Substitutions in a nanobody against proteinase inhibitor I25 cystatin

The target is proteinase inhibitor I25 cystatin from Cellulomonadaceae, possibly a single domain of it: MHLTAQVRHAADVDRVAALLADERFVAEKVGSTGALQQQVDVVGTSDEAFTVTTRRQMPTTAVPPQFRSLLGSTLEVRQVEAWEPPAPGERRGTVVVEITGAPVRLTGTMRLVQEDDGTTTQEYDGELKASVPLFAAAVEQATAGAIREAIRVEEQTAAAWLRR

The starting nanobody, numbered sequentially along the chain, is: QVQLQESGGGLVQPGGSLRLSCAASGSISDIIIAGWYRQDPGKGRELVALIFGLGRANYAGSVKGRFTISRDNAKNTVYLEMSSLKPEDTAVYYCNALYLLSDFRFGEFWGQGTQVTVSS

Structure prediction before any mutation:
């Protein structure tokens, strides 16, 4: 399943990158997705290359009943963002999201694009793949919905941080 | 199970060249990021170079213009070509990589290290 999304930030690319590399921002956005527990690790700095790795425990109460009995009470979601060093007016990264113990993975690219009005567009362009016989499309659609909701939470959290 | 094995280290004169190799074994689908770190005795590991799955490289200031990182995806191997070597480049060099794995996971791996000695 191909997945695209965009978020607009009221800040320049360098401020947005600094926010994405801030452990406190990352922890807040992860917590706002309903994580029961989380771990956050940031390596590098926003003025160079940086990597953000998160691990979160999510409740399975929102999972369709036919899949819930196979998963237990929680899911572990692991995510990495690997951001290349700055380029003029843009920044590129790779994103990977996996669900531990499930054959479901998002792989894709991210871009931060400096707009003429001084704002930044953050773009997601990825492939969501599930390897579940007979149910791959349904699992991909449900997972895409969760990913789009997490992106909305990131947008809202970033807007609050950029206002103070 | 993924394992990284470095090779190509050794003793070289100042101004000389070496090529380090980091070969990965196991079921790897693609690279997210890989790199080389180096360590002097009693110090922490210092970033030397990174290469991203999207193809961009990043270098520490002390090695820019002298070192080149590259990869061969068919061989699951990352290279560090070092030229104009200085005594200050003497260290144990470690390969580090974050891979997409064939089983829908990603993982981070370290090599065991290879010694580079630049003797004046």

All structures and binding outcomes here are computed predictions, and none has been measured.

1. For the L54S variant, binding to the target probably improves. In the binder's CDR2, leucine lies against target E84, R92, G93 and T109. Serine trades those contacts for a hydrogen bond to E84, and binder R56 gains a salt bridge to the same glutamate. A small hydroxyl group plausibly suits this charged spot better than a bulky hydrocarbon. L54S enters the baseline.

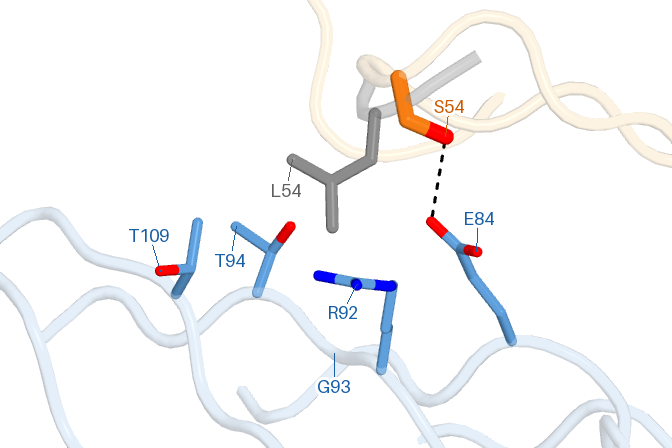
L54S near target E84, R92 and T109, with the old side chain in gray, the new one in orange and target residues in blue. These views use one predicted model apiece and draw its polar contacts as dashes; some don't hold up in repeat predictions, and the text doesn't count them.

2. F106D may make the binder far less potent than the baseline. This CDR3 phenylalanine rests on target R78, Q79, V80, V96 and E98, and forms backbone hydrogen bonds with R78 and E98. With aspartate, the binder cannot be placed reliably. Removing the ring likely uncovers the valines while bringing a negative charge close to E98. F106 stays.

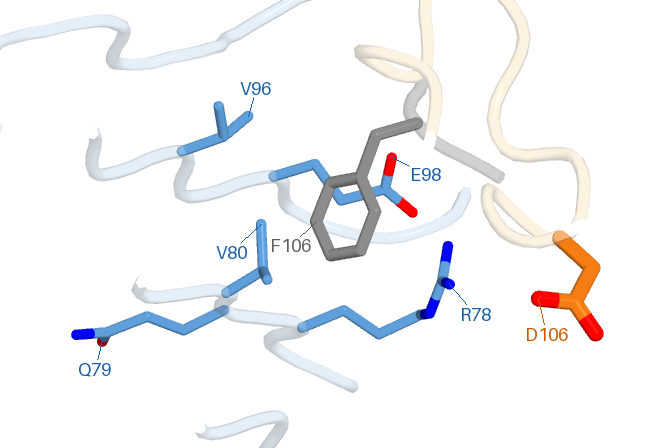
F106D laid onto the earlier design's pose, with target R78, Q79, V80, V96 and E98.

3. With S54F and L98D, the modelled complex seems much more loosely bound, and no dependable binding arrangement emerges. Phenylalanine cannot make the serine's side-chain hydrogen bond to target E84, while aspartate puts a charge where CDR3's L98 meets the nonpolar target V80. Either could be costly, and the pair cannot tell us which matters more. Neither is kept.

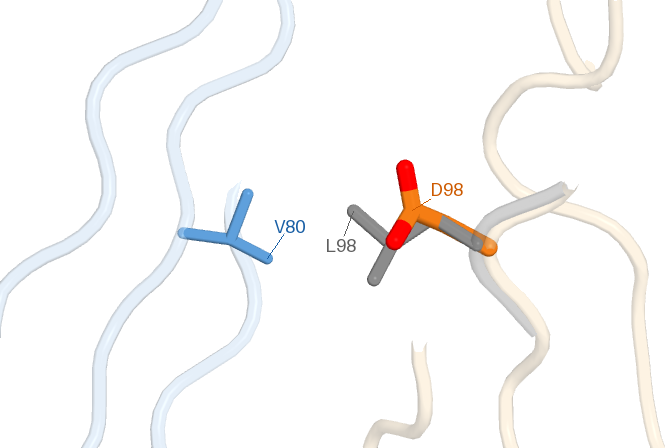
L98D laid onto the earlier design's pose, beside target V80.

4. Computationally, the binder carrying S54Q compares very unfavorably with the baseline. The serine's hydrogen bond to target E84 disappears, and glutamine only grazes E84 and T109. Polarity alone is evidently insufficient: the longer side chain probably cannot position its amide where the short hydroxyl sits. S54 is retained.

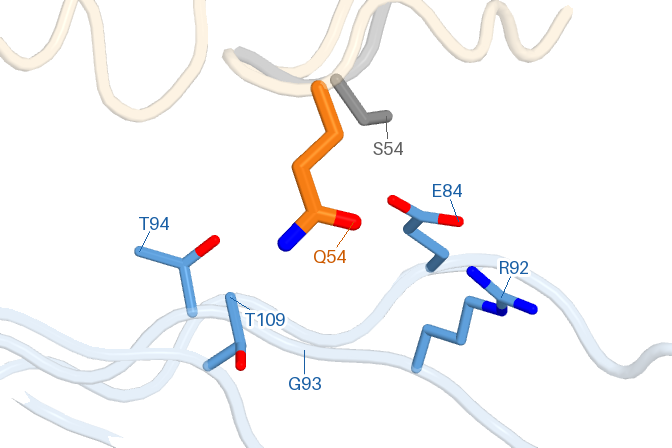
S54Q with target E84, R92, G93, T94 and T109.

5. In the F52Y variant, the binder's predicted hold on the target is far weaker. CDR2's F52 nestles against target A49, A82, W83, E84 and P85, whereas the tyrosine variant has no trustworthy placement. The only chemical addition is a hydroxyl, which suggests a closely fitted site with little room, or no suitable partner, for that group. The baseline keeps F52.

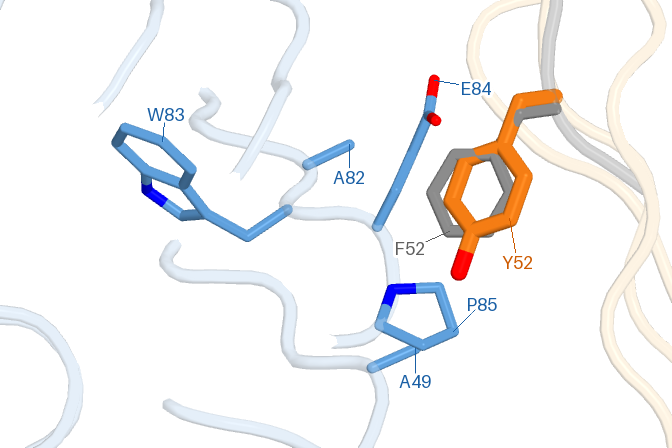
F52Y among target A49, A82, W83, E84 and P85.

6. For the variant combining L98D and L100Y, binding probably deteriorates sharply. Aspartate loses the leucine's contact with target V80, and tyrosine keeps target V96 and T107 but loses R105. Other CDR3 contacts change too. Binder D103 takes over from L101 in forming a backbone hydrogen bond with target R105 and gains a salt bridge to target K129, while binder R105 stops resting against target E98. The new bonds apparently fail to compensate. L98D is shared with round 3, making it a suspect, though it is never tested alone. Both substitutions are dropped.

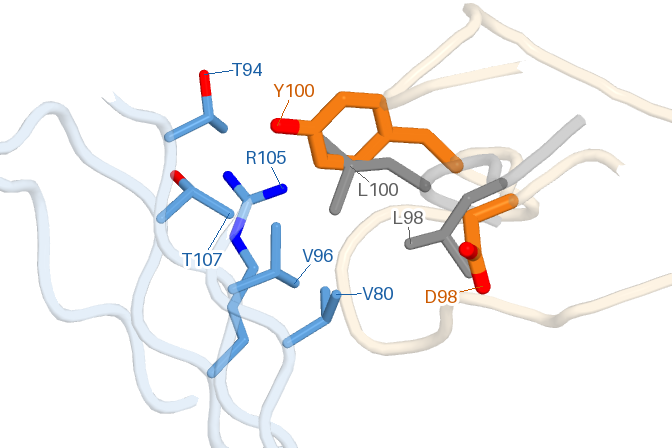
L98D and L100Y with target V80, T94, V96, R105 and T107.

7. I32L may leave the binder much less potent than the baseline. Both isomers touch target V96 from CDR1, and the visible loss lies elsewhere, in the backbone hydrogen bond between binder L101 and target R105. Moving the side chain's branch point might disturb neighboring CDR3, but the contacts do not really explain so large a drop. I32 remains.

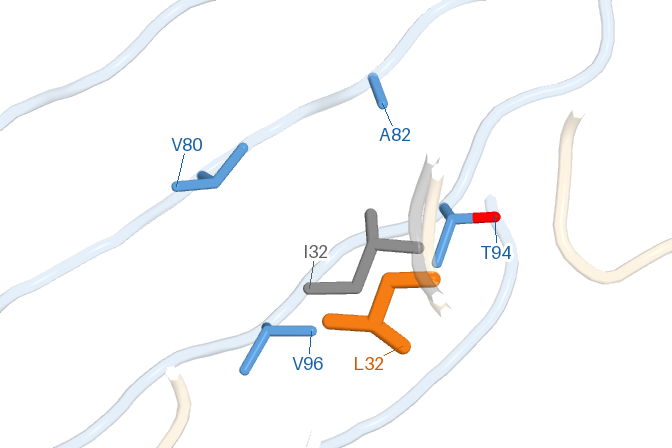
I32L near target V80, A82, T94 and V96.

8. With F52I and N58L, the predicted complex seems far more loosely bound. In the baseline, F52 covers target A49 and the stretch from A82 to P85, and its CDR2 neighbor N58 also touches P85. The variant yields no credible docking to compare. A branched isoleucine may be a poor replacement for a flat ring, but the loss of the asparagine's amide could also contribute. The pair is discarded.

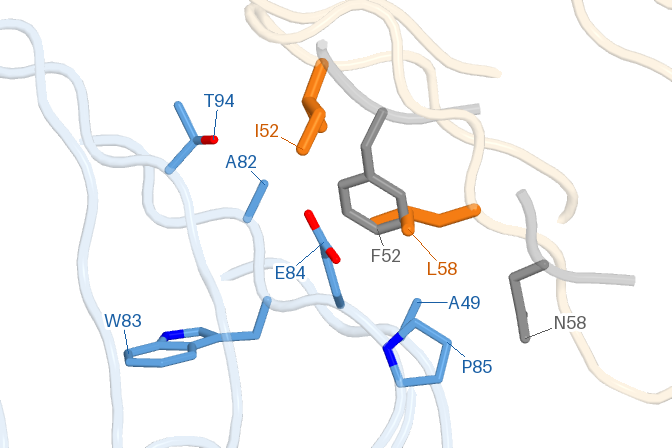
F52I and N58L with target A49, A82, W83, E84 and P85.

9. Computationally, the binder carrying L50W and N58T binds more favorably than the baseline. At CDR2 position 50, leucine scarcely reaches target A49, whereas tryptophan spreads across V43, G44, A49, F50 and T51. Threonine leaves target P85 to lie against A49 and hydrogen-bond with E48, and the binder's framework K64 gains a salt bridge to E48. The broad indole plausibly covers surface that leucine leaves unused, with the polar bonds securing the adjacent loop. The credit cannot be divided, and both substitutions join S54 in the baseline.

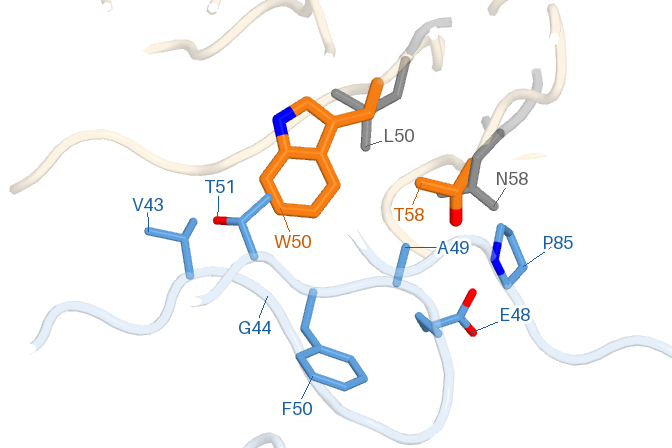
L50W and N58T with target V43, G44, E48, A49, F50, T51 and P85.

10. In the variant with F52Y and A57K, the modelled hold on the target is much weaker. Tyrosine retains only target E84 from the phenylalanine's contacts, and lysine finds no lasting partner where CDR2's A57 brushed target P85. The binder shifts: its W50 leaves target V43 and F50 for A82, its S54 loses the bond to E84, and its E46 comes near the like-charged target E48, although its L47 does gain target A49. Round 5 suggests that F52Y could account for the decline by itself. The baseline stands.

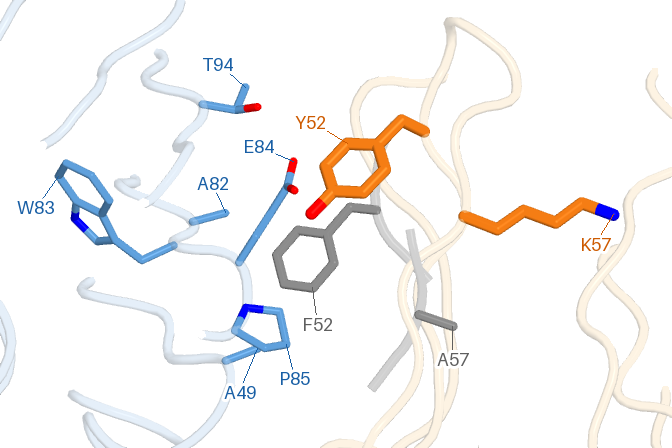
F52Y and A57K with target A49, A82, W83, E84 and P85.

11. For the variant with A57S and F106L, binding probably deteriorates. Serine, like alanine, only skims target P85. Leucine preserves contact with target V96 and E98, including the backbone hydrogen bond to E98, but gives up R78, Q79 and V80. Binder I32 picks up target T94, while the backbone hydrogen bond between binder R105 and target R105 is lost. A57S cannot be ruled out, but together with round 2 this suggests that position 106 needs both nonpolar character and the reach of a ring. Neither substitution is adopted.

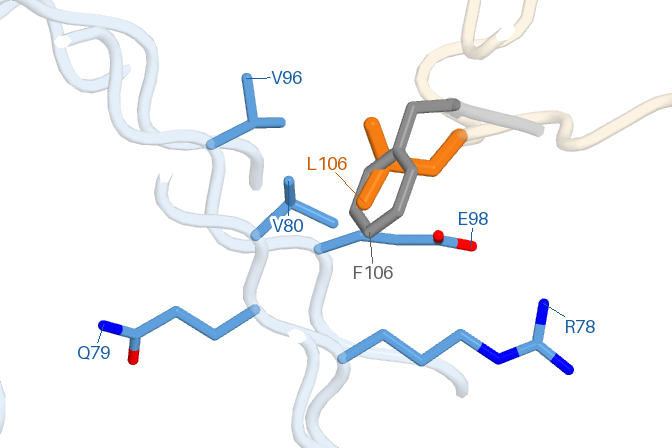
F106L with target R78, Q79, V80, V96 and E98.

12. D103Y may lower the binder's potency relative to the baseline. The CDR3 aspartate has no consistent target partner, whereas tyrosine leans on target R105 and K129 and forms a backbone hydrogen bond with that arginine. However, the binder moves. Its W50 loses target V43 and F50, and its F52 loses A49, while its I33, L47 and W50 gain target T94, A49 and A82, respectively. The local gain seems to come at the expense of CDR2's fit, so D103 stays.

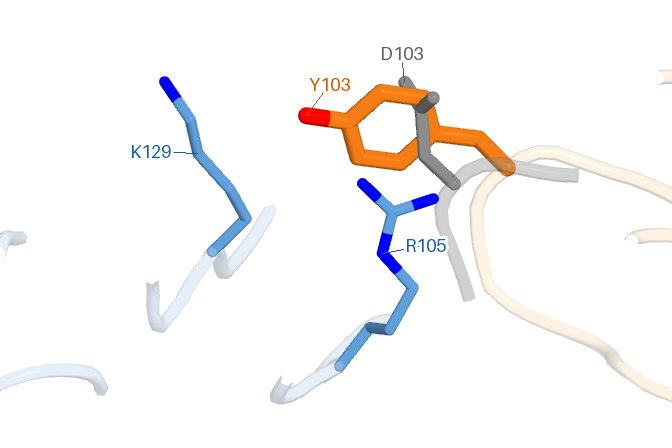
D103Y beside target R105 and K129.

13. With F52M, the computed complex seems much more loosely bound. Methionine touches target E84 but no longer A49, A82 or W83. Its CDR2 neighbors suffer too: W50 loses target V43, and S54 and T58 lose their hydrogen bonds to target E84 and E48. A flexible nonpolar chain apparently cannot replace the ring, whose exact shape may hold the surrounding contacts in register. F52 is kept.

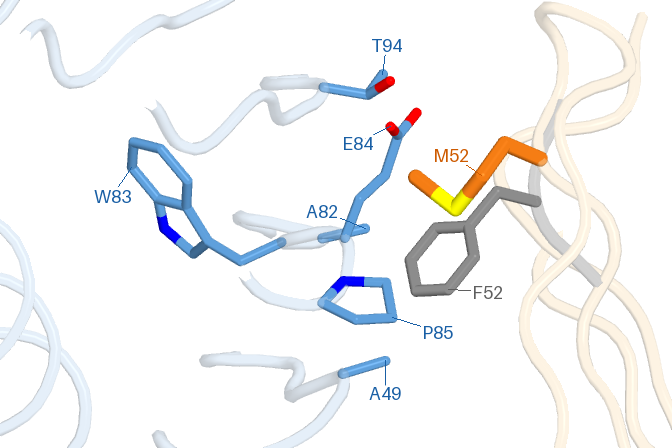
F52M with target A49, A82, W83, E84 and P85.

14. Computationally, the binder carrying L100I binds comparably to the baseline. Isoleucine maintains this CDR3 position's contact with target V96 but loses T107, and the backbone hydrogen bond between binder R105 and target R105 disappears. Those interactions appear dispensable here, perhaps because a similarly sized nonpolar group still covers V96. With no clear gain, L100 remains.

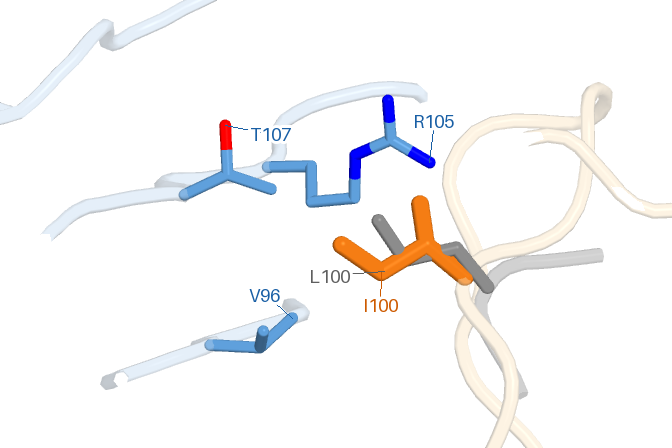
L100I near target V96, R105 and T107.

15. In the I32F variant, the predicted hold on the target is essentially unchanged. Phenylalanine extends the CDR1 contact from target V96 to V80, A82, T94 and V95. Meanwhile, binder T58 loses its hydrogen bond to target E48, and binder F106 exchanges target Q79 for V97. The gains and losses may cancel, so touching more surface need not help. The baseline keeps I32.

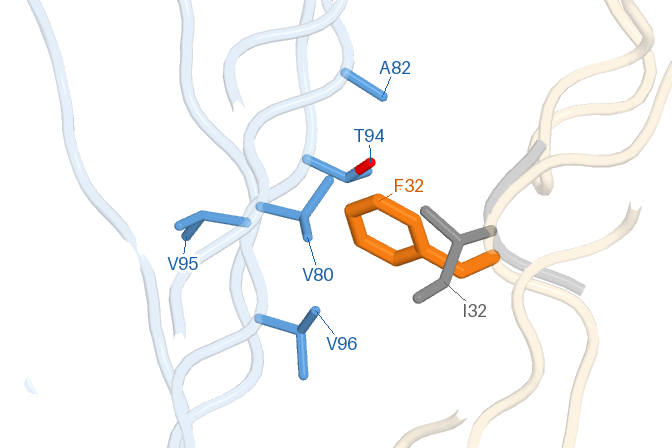
I32F with target V80, A82, T94, V95 and V96.

16. For the I32R variant, binding probably deteriorates severely. Arginine gives up target V96 and makes only glancing contact with T107, and binder F106 loses target Q79. A long, charged side chain likely suits the valine surface poorly. Yet leucine also fares badly here while phenylalanine is tolerated, so being nonpolar is not enough and shape presumably matters too. The substitution is dropped.

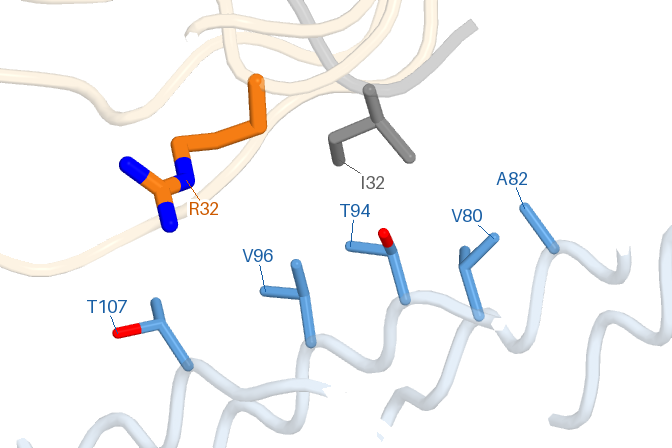
I32R with target V80, A82, T94, V96 and T107.

The best design carries L50W, L54S and N58T. It is predicted to bind far better than the starting nanobody, with a confidently modelled interface. Its sequence is: QVQLQESGGGLVQPGGSLRLSCAASGSISDIIIAGWYRQDPGKGRELVAWIFGSGRATYAGSVKGRFTISRDNAKNTVYLEMSSLKPEDTAVYYCNALYLLSDFRFGEFWGQGTQVTVSS

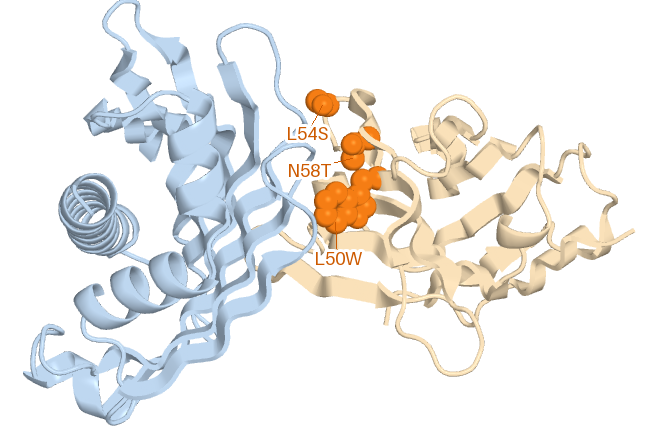
The whole final complex, with the target in pale blue, the binder in pale orange and the side chains that differ from the start as orange spheres.

Against this target, the predictions favor aromatic side chains in CDR2, flanked by well-placed polar ones. Binder W50 covers target V43, G44 and A49 through T51, with framework Y37 also touching V43. Position 52 is best left as phenylalanine against target A49, A82, W83 and E84. The target's acidic loop residues suit short hydroxyls backed by positive charges: binder S54 and R56 at E84, and binder T58 and K64 at E48.

On the target's strands, the predictions favor nonpolar cover for V80 and V96, supplied by binder I32, L98, L100 and especially F106. Phenylalanine is tolerated at 32, and isoleucine at 100. Binder F104 against target P103 to R105 and K129 to S131, and binder R105 paired with target E98, complete the modelled interface, though neither is varied.

The predictions argue against replacing F52 or F106, enlarging S54, using leucine at 32, or placing charges against the target's valines. They also disfavor adding a contact, as tyrosine does at binder position 103, when it comes with a shift that unseats W50 and F52.